Side-chain replacements in a nanobody against DNA polymerase III subunit chi

The target was the chi subunit of DNA polymerase III from an unclassified Ferrovum, possibly a single domain of it: MTRIDFYTHVKDQVLVAQKLIQKAWEQKKTIWVRTATQHQAETLDALLWQINPTSVIPHCLSNDPIANEVPIVIDCAGQTPWHHDCLVNLHPERFDYFARFQRLLEIVSIDEQDRQAARLRFQYYRDRGFEIYTHDLSRK

The starting binder was a nanobody of 114 residues: QVQLVESGGGLVQVGGSLRLSCVVSGSSSGGYYMGWYRQAPGKRREMVADITSRGRTKYAGSVKGRFTISRDNAKKTSYLQMNNVKPEDTGVYYCRLAGRKEYWGQGTQVTVSS

Predicted structure:
């Protein structure tokens, strides 16, 4: 049963994703990240590489030949995931494999088109009886 | 079962050089990240350098330009070349292998004498 958390009114999706990934990693969870664009994937990859000057969280892009050996995978292509603790979604479309995950973290920007797409995903999950929690980050 | 064995530690004079080696046994993949971390007395273990299987590197700011990490994937070995060492480089140096699981060596002492 996938638990779903929406983080809404997010000004910087990549930064919020980094914080959620860090927390999940500290809890010994695997993390699958779905991004809307390759640029967004590369930006998050670079951020995870640089953000802590004294440690490195093991991560890679999904197209790396040994990506199946790391706990944190960043994917733009929408390929079939191979670990299923946490899904972090930055893409406007629903991920077809979302129900395989124990937890789904939906990150919704302040952009109106992104918010409209998120309402469709929220309705989809609600209509199917998933447990949903909402976190409004407008005052962050 | 995965084992990491460090070698090359010891006493080195300020401004000198030392090369650390870490050999990984018992792993079929060799790991995605190989790294060197160090711990001074009373301090937390901190990254010194990390290198991915494809050669992407990261260094702590305090060692950038002086230390070089490299790896030989065929030998499942990582190397830390330490040049122009300083007293603050003194500590126990640990080899790290990271991927789905994280493994640590027992550590090797590096002591920088004036």

Numbering runs sequentially along each chain and follows no antibody scheme. Every structure, gain, loss and tie described here is a computational estimate, not a measurement.

The site combined a helical stretch bearing target D45 and W49 with loops running through T54, V56, P58, I66 and V70. The binder's CDR1 lay against the loops, CDR2 covered W49, and CDR3 reached V56, P58 and E69. Binder framework residues E46 and M47 met target T54.

The first candidate was R56->I/K58->G, in CDR2. Binder R56 formed a salt bridge with target D45 and lay against W49. Binder K58 touched target W49 and V56 and hydrogen-bonded to the backbone of W49, N52 and S55. Predicted binding suffered, and no reliable pose emerged. Neither new side chain can make those polar bonds, although the two losses could not be weighed separately.

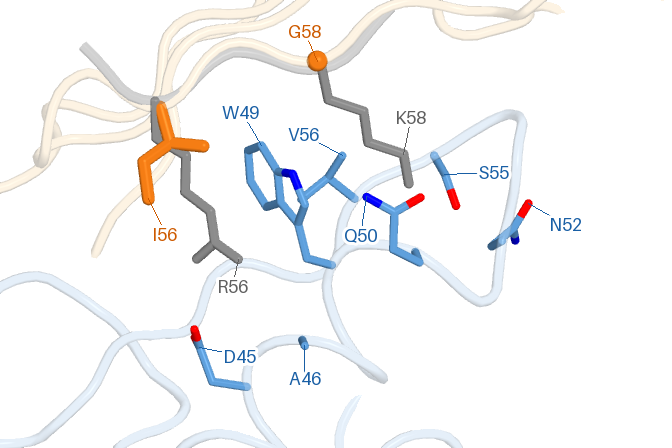
R56->I/K58->G on the earlier design's pose near target D45, W49 and N52, with old side chains gray, new ones orange and target residues blue. Dashes in these pictures mark polar contacts in a single prediction; the description keeps to bonds found in a majority of the models.

In T57->L/K58->T, the same lysine was replaced along with binder T57, which only grazed target W49. This candidate likely ranked below the starting design as a binder, and its placement was uncertain. Threonine is probably too short to reach the backbone oxygens available to lysine, though the leucine may also have contributed.

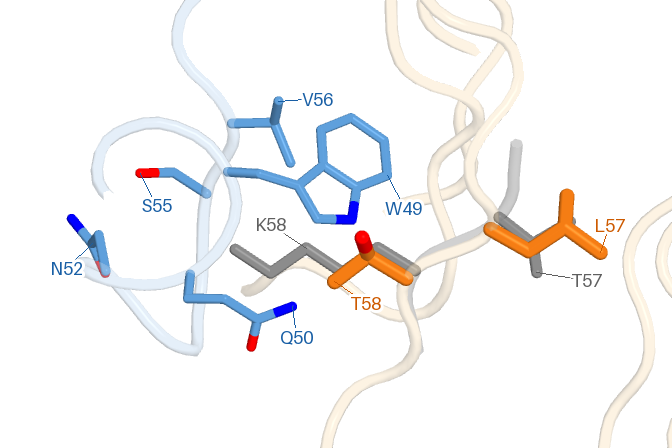
T57->L/K58->T on the earlier design's pose near target W49, N52 and V56.

S53->N/R54->M altered the edge of CDR2, where binder S53 brushed target I66 and binder R54 brushed D64 and P65. The candidate was dropped, being predicted to bind worse. It had no dependable pose, and such faint original contacts did not explain the loss.

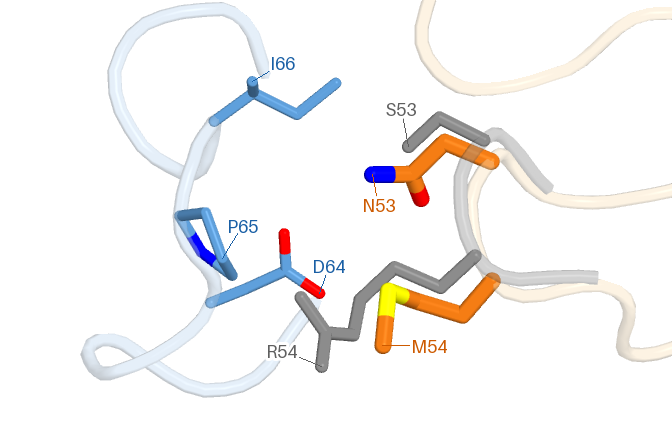
S53->N/R54->M beside target D64, P65 and I66.

R56->D changed only the arginine that paired with target D45 and rested on W49. Modelled binding fell, again without a settled pose. Aspartate would put a negative charge near D45 and offer little surface to the tryptophan ring, so both roles of the arginine were probably lost.

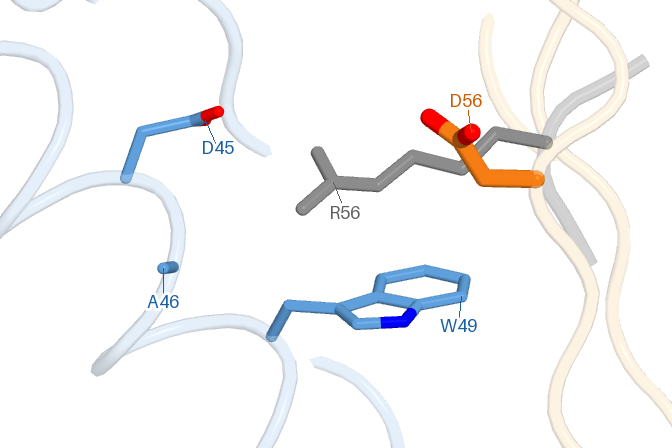
R56->D beside target D45, A46 and W49.

Y32->M/Y33->L replaced the CDR1 tyrosines. Binder Y32 touched target C60, D64, I66 and V70 and hydrogen-bonded to D64, while Y33 touched W49, V56 and P58 and hydrogen-bonded to H59. Predicted binding improved, and this became the best design so far. L33 lay against target W49 and V56, M32 only skimmed E69, and binder K58 traded its backbone bond to S55 for one to Q50. The tyrosine hydrogen bonds were thus dispensable, perhaps because smaller nonpolar side chains let the binder seat better.

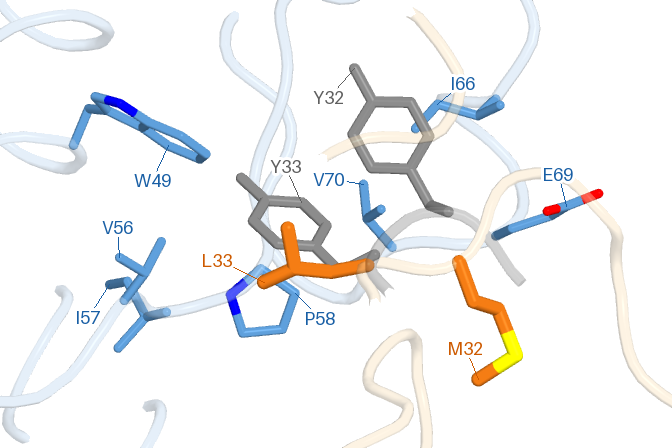
Y32->M/Y33->L among target W49, V56, P58, I66 and V70.

R54->L/K58->F removed the light contact of binder R54 with target D64 and P65, along with the lysine now bonded to the backbone of W49, Q50 and N52. The candidate likely ranked far below the best design so far and could not be placed with confidence. A phenyl ring cannot donate hydrogen bonds to carbonyl oxygens, which made position 58 the likelier cause.

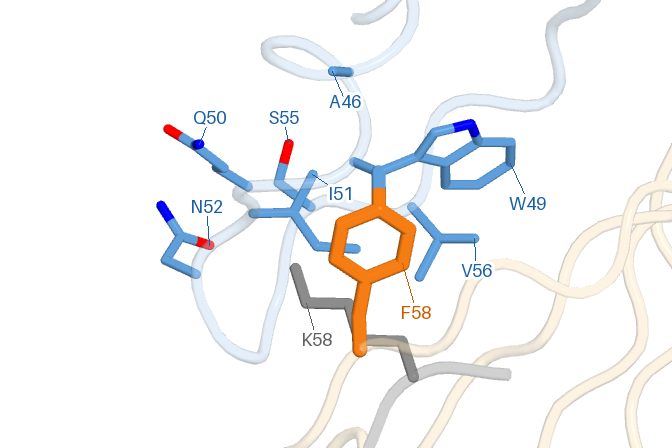
K58->F near target W49, Q50, N52 and V56.

R56->K/R96->Y changed the partner of target D45 together with the CDR3 arginine that hydrogen-bonded to the backbone of target V56. This candidate was discarded, with much worse predicted binding and no trustworthy pose. Lysine keeps the charge but lacks the flat guanidinium group that suits a tryptophan face, and tyrosine may have missed the V56 backbone. Either could have been responsible.

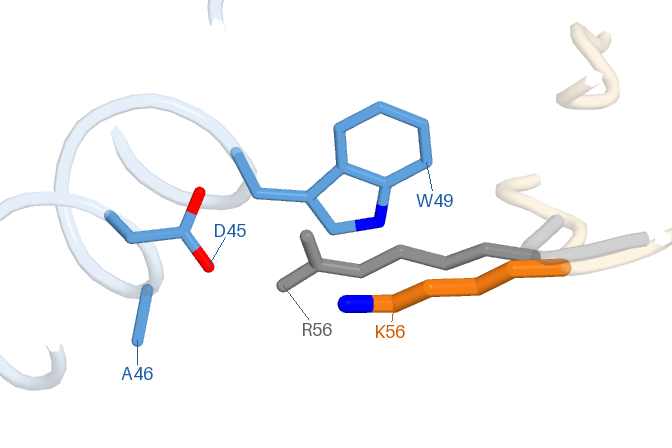
R56->K on the earlier design's pose near target D45 and W49.

R100->I replaced a CDR3 arginine that hydrogen-bonded to the backbone of target N68 and touched E69, V70, P71 and H83. Modelled binding rose, and the replacement was carried forward. I100 sat against target E69 and V70, with a main-chain hydrogen bond to E69. Despite the nearby glutamate, this spot appeared to favor a nonpolar side chain, which avoids the cost of stripping water from a charge.

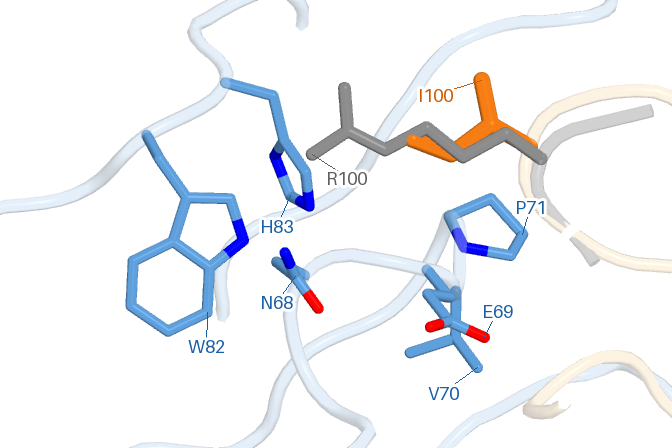
R100->I near target N68, E69, V70 and P71.

M32->G removed a binder side chain that made only glancing contact with target E69. Predicted binding suffered badly, and the pose became uncertain. The lost contact was too slight to explain this. Glycine may instead have loosened CDR1, which already had glycines at positions 30 and 31.

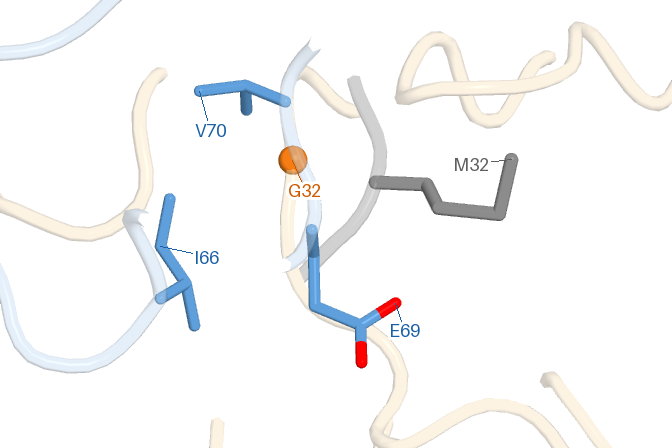
M32->G near target I66, E69 and V70.

R54->S shortened the binder residue at the fringe of target D64 and P65. The candidate likely ranked alongside the best design so far and was not adopted. S54 made no lasting contact with the target, suggesting that the arginine had contributed little in this design.

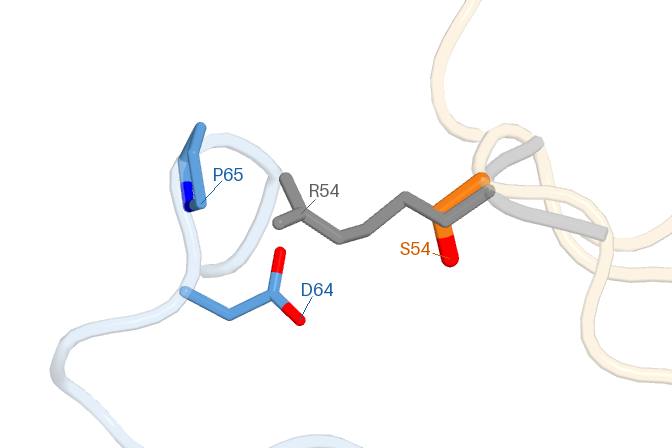
R54->S beside target D64 and P65.

L33->A trimmed the binder leucine lying against target W49 and V56. The candidate was rejected, as it was expected to bind far worse, and no convincing pose was found. A methyl group probably could not fill the space against these hydrophobic residues.

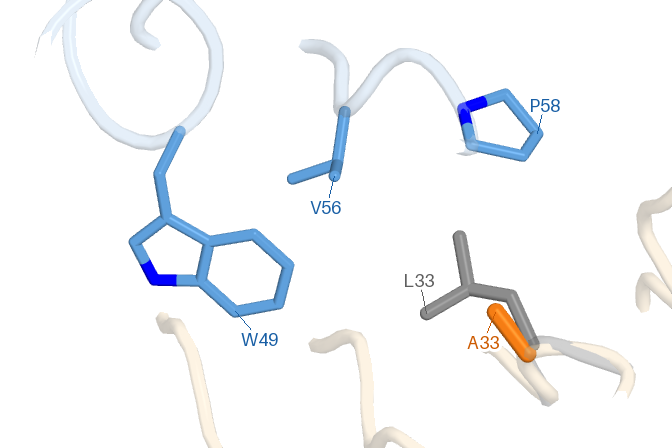
L33->A on the earlier design's pose near target W49, V56 and P58.

L33->Y/I100->R restored two starting residues, in place of the leucine on target W49 and V56 and the isoleucine on E69 and V70. Modelled binding dropped. Y33 reached target P58 and the H59 backbone, and R100 regained the N68 backbone, but binder Y37 and K58 lost their bonds to the backbone of V56 and Q50, respectively. The restored bonds seemed to come at the expense of fit elsewhere.

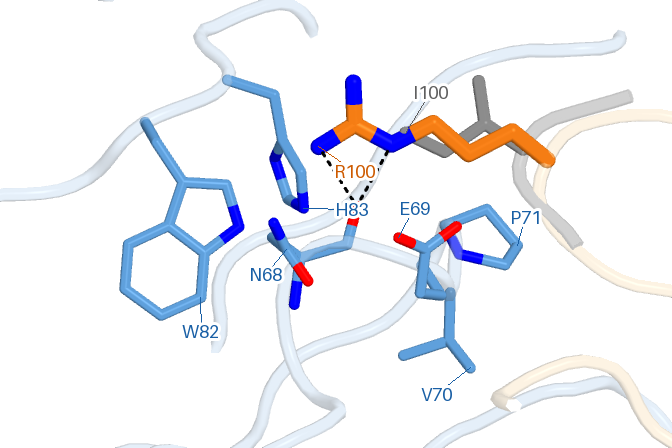
I100->R near target N68, E69, V70 and H83.

S53->M/I100->M replaced the serine that brushed target I66 and the isoleucine against E69 and V70. Predicted binding improved, making this the best design so far. M53 settled against target I66, and M100 kept the main-chain bond to E69 while extending to P71. In CDR1, binder M32 gained target P58 and V70 and L33 gained P58, while S29 and G31 let go of E69. Broader hydrophobic contact probably explained the gain, though neither methionine could be credited alone.

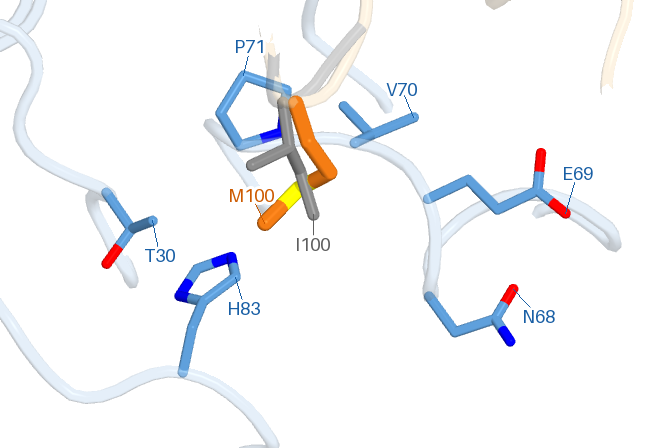
I100->M near target E69, V70 and P71.

L33->Y was then made by itself, at a point when the leucine touched target W49, V56, I57 and P58. The candidate likely ranked far below the best design so far. Y33 bonded to the target H59 backbone but did not touch I57. Binder M32 also lost contact with target P58, E46 with T54, and K58 with V56. These scattered losses suggested that the larger ring propped the surfaces apart.

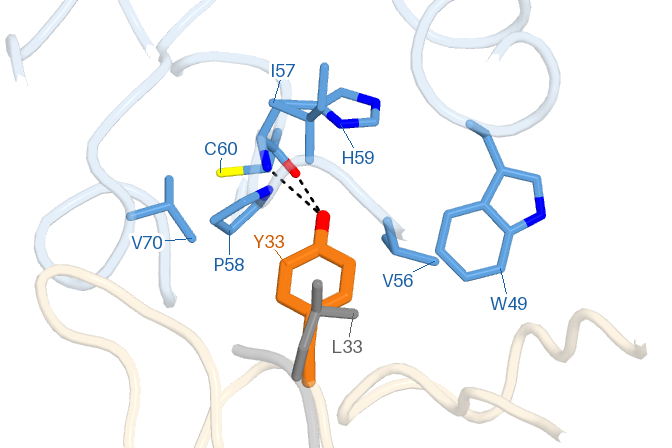
L33->Y among target W49, V56, I57, P58 and H59.

L33->Y/M53->S combined that replacement with removal of the methionine resting on target I66. It was set aside, with far poorer predicted binding. Y33 again bonded to the H59 backbone, S53 scarcely reached I66, and binder G31 regained its bond to E69. Meanwhile, binder M32 lost target P58 and V70, and E46 lost T54. Since the tyrosine alone had caused a large drop, the serine's share was unclear.

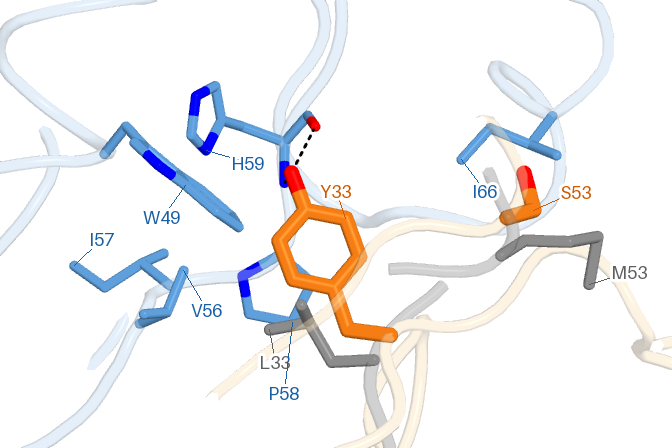
L33->Y/M53->S near target W49, P58, H59 and I66.

R54->S/T57->W replaced binder R54, which by now formed a salt bridge with target D64, and T57, which still only grazed W49. Modelled binding rose, and both replacements were kept. S54 had no stable target contact and W57 hardly touched W49, so the contacts did not explain the gain. The earlier neutral result for R54->S pointed toward the tryptophan, but it came from a different background.

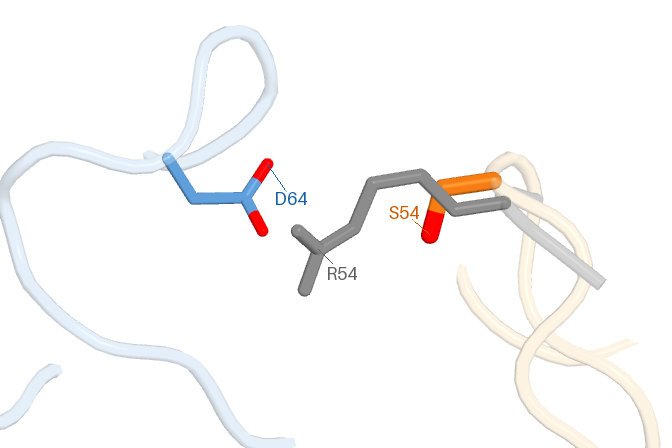
R54->S beside target D64.

This candidate was the best overall, carrying Y32->M/Y33->L/S53->M/R54->S/T57->W/R100->M. It was predicted to bind far better than the start, with moderate confidence in the modelled interface. Its sequence was: QVQLVESGGGLVQVGGSLRLSCVVSGSSSGGMLMGWYRQAPGKRREMVADITMSGRWKYAGSVKGRFTISRDNAKKTSYLQMNNVKPEDTGVYYCRLAGMKEYWGQGTQVTVSS

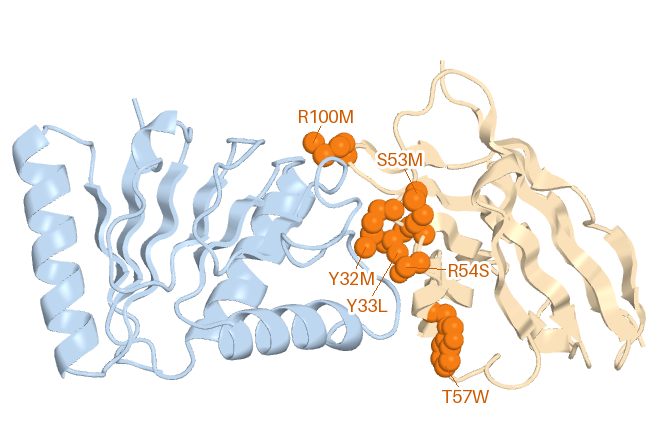
The final complex, with the target pale blue, the binder pale orange and side chains that differ from the start shown as orange spheres.

The predictions favor a binder that covers the target's hydrophobic residues with aliphatic side chains. Binder position 33 is best served by leucine against target W49, V56 and P58, with alanine apparently too small and tyrosine too bulky. Methionine suits position 32, finally against target P58, H59, I66 and V70, and glycine should be avoided there. Position 100 favors isoleucine or methionine over arginine beside target E69 and V70. Methionine at 53 covers target I66, although it and W57 were introduced only in pairs, and position 54 tolerates serine.

Around these, the predictions favor keeping long, positive side chains: binder R56 for target D45 and W49, K58 for the backbone of W49 and N52, and R96 for the backbone of V56. An acid at 56 is disfavored, while the case for K58 and R96 rests on paired replacements. The main-chain bond from binder M47 to target T54 was also retained but never tested. Extra hydrogen bonds to target H59 or N68 are not favored at the cost of close hydrophobic fit.